The target was the lipid/polyisoprenoid-binding YceI-like domain-containing protein from Betaproteobacteria.

Target sequence: MRPGHASGCVRQTGRWPGVVLALLLPGALPAVAAPERFTVDPTHTFPQFEVSHLGFSLQRGRFNQTRGSVLLDREARRGEVAITIDAASVDTGLEALEKVLRGDDFFQVERYPTLTFRSRQLYFRDDLPVGLEGDLTLRGVTRPVSLIITQFRCGTQPLTRQTVCGANVRGSLRRSDFGMNAFLPFVGDEVALEIQIEATRDPAP

Starting minibinder sequence: MANASPGERERLRRMMRRQATRFLEREMRKPGADPDDLEETVFAALGPGTEFADVLLDVIESVARKYRR

All structures and mutation effects were computed predictions, and none was measured.

## Round 1: F23→R

F23, in the binder's first helix, lay against the target's V100, D105 and F183. In the prediction, F23→R seemed to hurt binding badly, and the starting design remained the current lead. The variant could not be placed reliably on the target, so its contacts were unknown. A charged side chain was probably a poor match for the nonpolar V100 and F183.

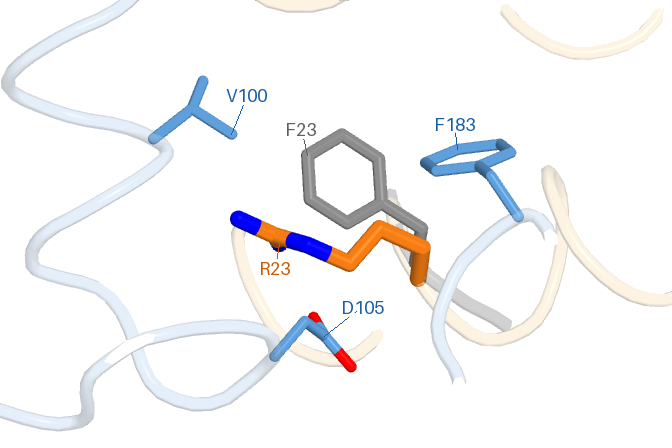
F23→R laid onto the earlier design's pose, with the old side chain in gray, the new one in orange and target residues V100, D105 and F183 in blue. In every panel, a dashed line is a polar contact in that particular model; the text follows the consensus of the predictions, so the two can differ.

## Round 2: A45→L

A45, in the binder's second helix, met the target only through a backbone hydrogen bond to H53. A45→L was predicted to improve binding greatly, and the variant became the current lead. Leucine kept the hydrogen bond and reached the target's L97, F106, F183 and V187. It likely filled a hydrophobic pocket that alanine's methyl group had left mostly empty.

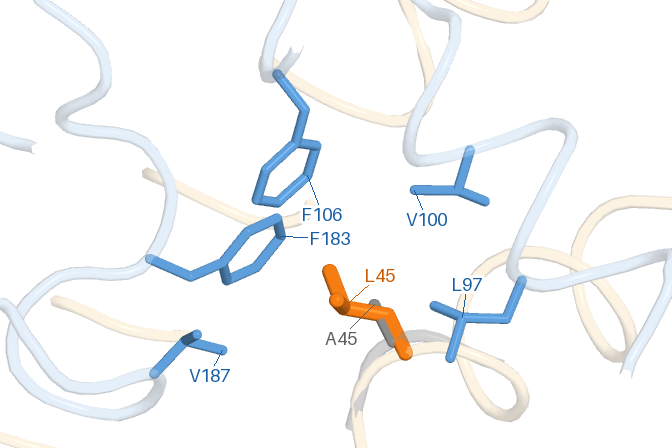
A45→L with target residues L97, V100, F106, F183 and V187.

## Round 3: F52→Y

In the current lead, the binder's loop residue F52 touched the target's L54 and F186. What F52→Y produced was essentially unaltered predicted binding, and it was not kept. Tyrosine touched the same residues, suggesting that the ring did the work and the added hydroxyl mattered little.

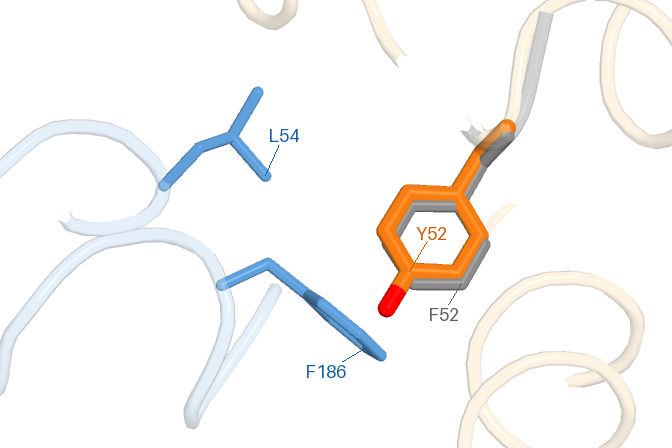
F52→Y with target residues L54 and F186.

## Round 4: L46→W

L46, in the binder's second helix, rested against the target's F183 and made a backbone hydrogen bond to its H53. Swapping in L46→W left a design expected to bind far more weakly, so leucine stayed.

Tryptophan touched the target's H53, L54, F183, F186 and V187, but the hydrogen bond from this position disappeared, and the binder's L45 lost contact with V187. The bulky ring may have gained its wider reach by disturbing the fit of the backbone and the neighboring leucine.

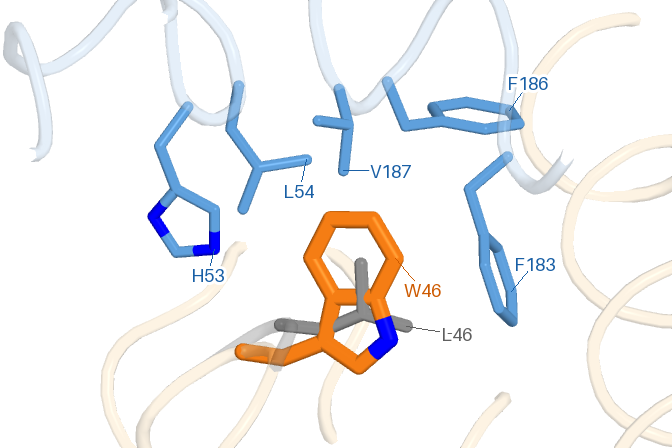
L46→W with target residues H53, L54, F183, F186 and V187.

## Round 5: A44→I

The binder's A44, also in the second helix, sat against the target's A96 and L97. As modelled, A44→I appeared to damage binding severely and was dropped.

Isoleucine kept those neighbors and added the target's L94, while the binder's R26 settled against target D105. However, binder E40 lost contact with target A96, and binder L45 with target L97. A larger, β-branched side chain probably wedged apart surfaces that alanine had allowed to sit close together.

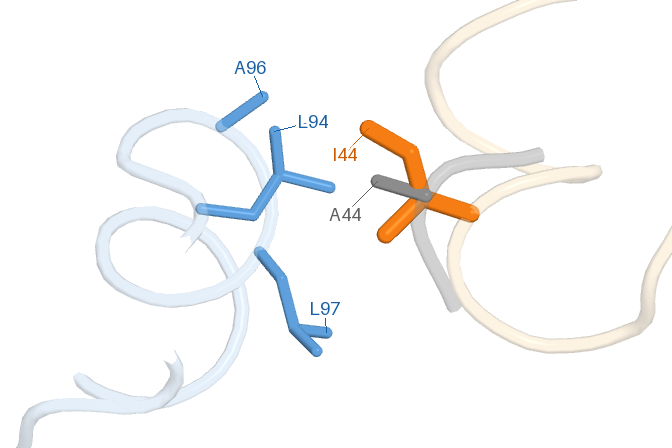
A44→I with target residues L94, A96 and L97.

## Round 6: F52→R

This mutation put a flexible, charged side chain in place of the binder ring that touched the target's L54 and F186. F52→R was predicted to impair binding greatly, and the current lead stood.

Arginine touched the target's L54 and F56 but no longer F186. Elsewhere, binder M16 lost target F183, and binder L45 lost target L97. Since tyrosine had been tolerated, an aromatic ring against F186 seemed to be what this position needed, perhaps also to steady the rest of the interface.

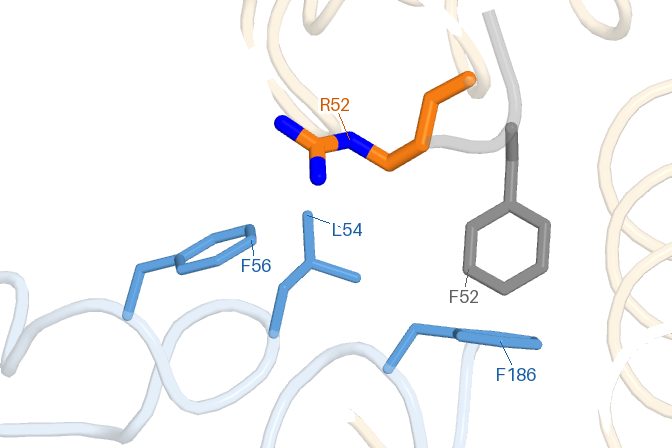
F52→R with target residues L54, F56 and F186.

## Round 7: L45→K

The binder's L45 sat among the target's L97, F106, F183 and V187, with its backbone hydrogen-bonded to H53. What L45→K produced was far weaker computed binding, so leucine was retained. No dependable bound structure emerged. Lysine is long enough to enter the pocket, but burying its charge among nonpolar side chains would likely cost the favorable interactions it has with water.

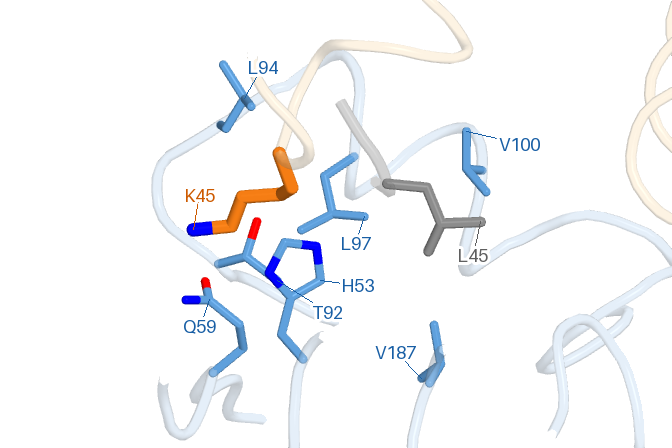
L45→K laid onto the earlier design's pose, with target residues including H53, L94, L97, V100 and V187.

## Round 8: L12→W

L12, in the binder's first helix, was one of the side chains surrounding the target's F186. Swapping in L12→W left an about equally good binder in the prediction, and the current lead did not change. Tryptophan also touched F186 and found no further partner. There was apparently room for a larger hydrophobic residue here, but no benefit from it.

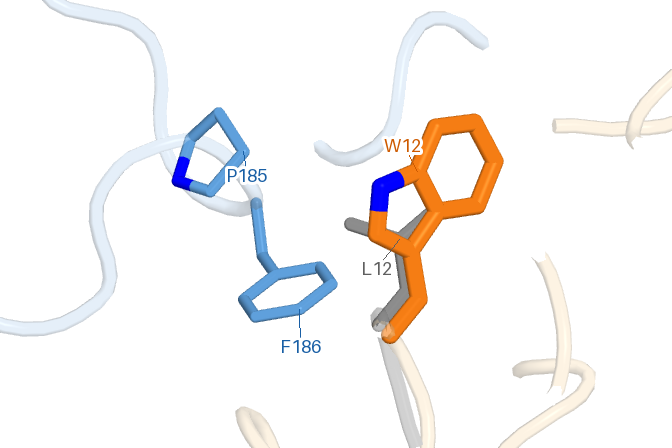
L12→W with target residues P185 and F186.

## Round 9: L45→I

This mutation exchanged the binder leucine that contacted the target's L97, F106, F183 and V187 for its isomer. L45→I seemed to hurt modelled binding, though less than lysine had, and was set aside.

Isoleucine kept the backbone hydrogen bond to target H53 and touched V100 and F183, but missed L97, F106 and V187. The binder's R26 gained contact with target D105. Hydrophobicity alone seemed insufficient, and leucine, which branches farther from the backbone, probably matched the pocket's shape better.

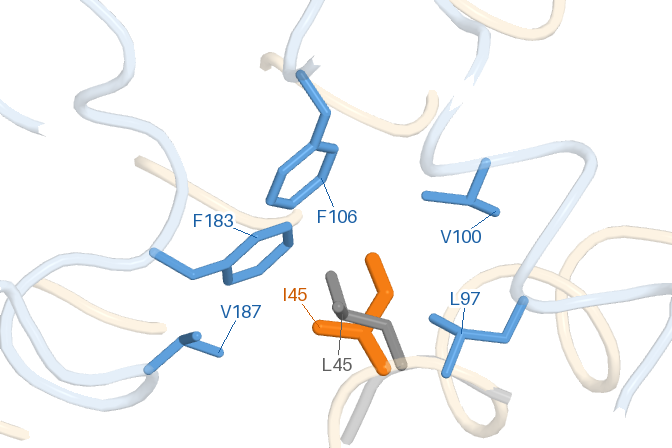
L45→I with target residues L97, V100, F106, F183 and V187.

## Round 10: F23→M

Here a flexible nonpolar chain replaced the binder ring lying against the target's V100, D105 and F183. F23→M probably made no real difference to binding, according to the prediction, and was not carried forward.

Methionine kept D105 and F183 but lost V100. Binder L12 gained contact with target P185, binder R26 reached target D104, and binder E27 was no longer near the like charge of D105. These shifts may have balanced out. Set beside the arginine variant, the result suggested that nonpolar character mattered more here than aromaticity.

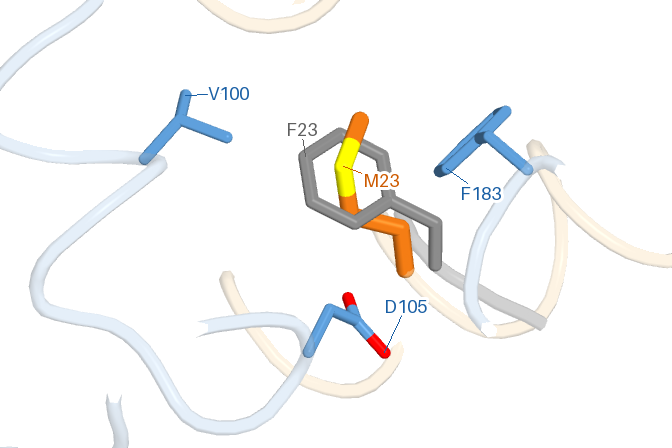
F23→M with target residues V100, D105 and F183.

## Round 11: Q19→M

Q19, in the binder's first helix, hydrogen-bonded to the backbone of the target's F183 and L184 and also leaned on F183. What Q19→M produced was weaker predicted binding, so glutamine stayed.

Methionine touched the target's F183 and F186, but the hydrogen bonds were gone, and binder L45 lost target L97. Even a hydrophobic loop has polar backbone groups. Glutamine's amide likely satisfied them and helped position the helix in a way that nonpolar contact could not replace.

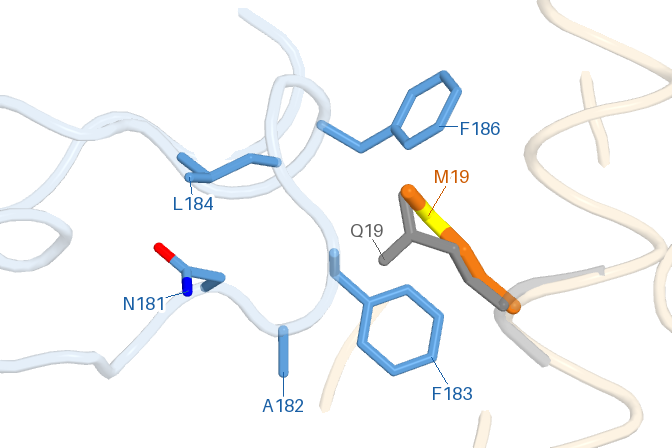
Q19→M with target residues N181, A182, F183, L184 and F186.

## Round 12: E27→W

E27, in the binder's first helix, held a negative charge close to the target's equally negative D105. Swapping in E27→W left a design expected to bind more strongly. It became the current lead, now carrying A45→L/E27→W.

Tryptophan lay against the target's K99 and V100, and binder L45 also gained contact with V100. The benefit could have come from removing the repulsion, from covering V100 and the hydrocarbon stem of K99, or from both. No other mutation at this position separated those effects.

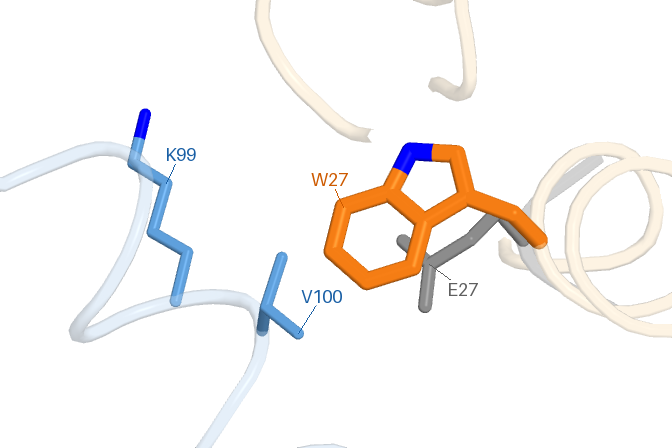
E27→W with target residues K99 and V100.

## Round 13: R22→D

R22, in the binder's first helix, had no lasting contact with the target. The charge reversal R22→D seemed not to matter for computed binding and was not adopted. Aspartate found no steady partner either, so the position was probably too far from the target for its charge to count.

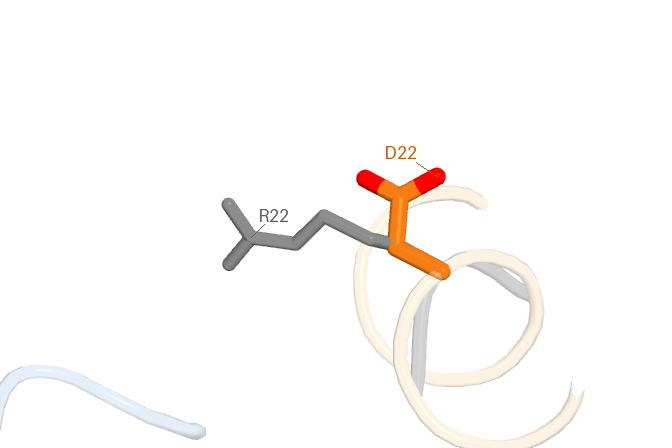
R22→D, with no target residue close enough to be drawn.

## Round 14: M1→V

M1, in the loop at the binder's N-terminus, touched the target's F186. M1→V was predicted to make little difference to binding, and methionine remained. Valine made no consistent contact with the target. The terminal contact thus appeared dispensable, perhaps because other binder side chains already surrounded F186.

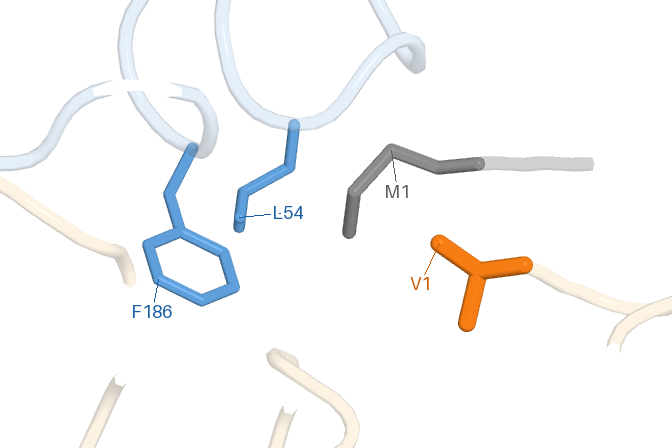
M1→V with target residues L54 and F186.

## Round 15: G49→Y

G49, in the binder loop after the second helix, had no stable contact with the target. What G49→Y produced was much the same predicted binding, and the current lead was kept. Tyrosine also formed no persistent contact, so its added surface presumably went unused.

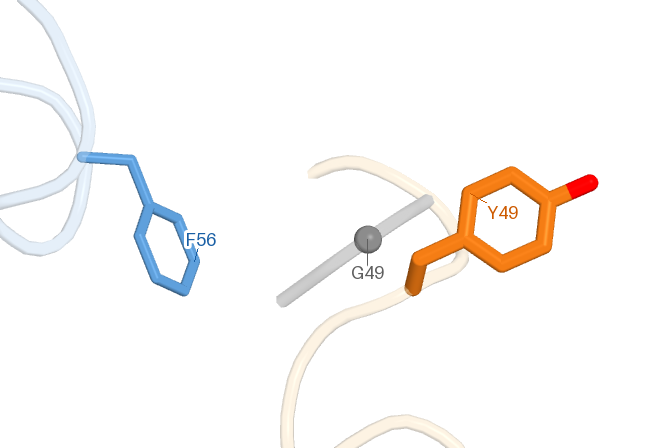
G49→Y with target residue F56.

## The best design and what the target favored

The best design was A45→L/E27→W. It had a confidently modelled interface and was predicted to bind far better than the starting design.

Final sequence: MANASPGERERLRRMMRRQATRFLERWMRKPGADPDDLEETVFALLGPGTEFADVLLDVIESVARKYRR

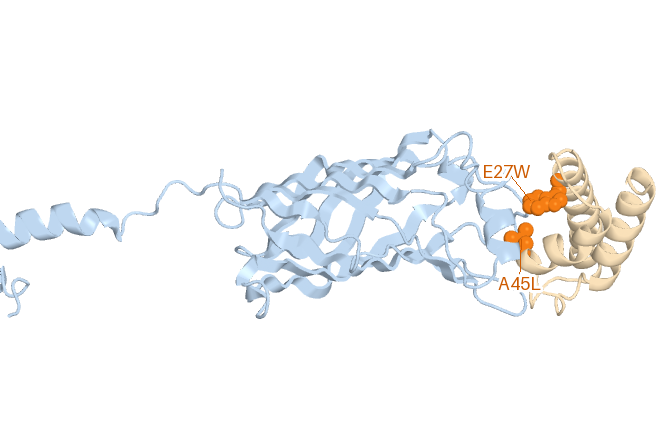
The whole final complex, with the target in pale blue, the binder in pale orange and the mutated side chains L45 and W27 as orange spheres.

The predictions favored, above all, leucine at binder position 45, in the pocket formed by the target's L97, V100, F106, F183 and V187. Alanine appeared too small, isoleucine less well shaped and lysine too polar. On either side, they favored the modest bulk of binder A44 and L46. Isoleucine at 44 and tryptophan at 46 each touched more of the target yet were predicted to bind far more weakly.

Along the binder's first helix, the predictions favored glutamine at 19 to hydrogen-bond with the target's F183 and L184 backbone, phenylalanine or methionine at 23, and tryptophan over glutamate at 27. In the binder's loop, position 52 did best with an aromatic ring against target F186. Binder M15 and M16 also touched F186, binder E40 touched target A96, and binder R26 formed a salt bridge with target D105, but none of these was mutated, so their importance remained untested. The mutations tried at binder positions 1, 12, 22 and 49 mattered little.

Overall, the predictions favored a closely fitted hydrophobic face that kept the hydrogen bonds of binder Q19. They argued against positive charge at binder positions 23, 45 and 52, against extra bulk at 44 and 46, and possibly against an acidic side chain facing the target's D105.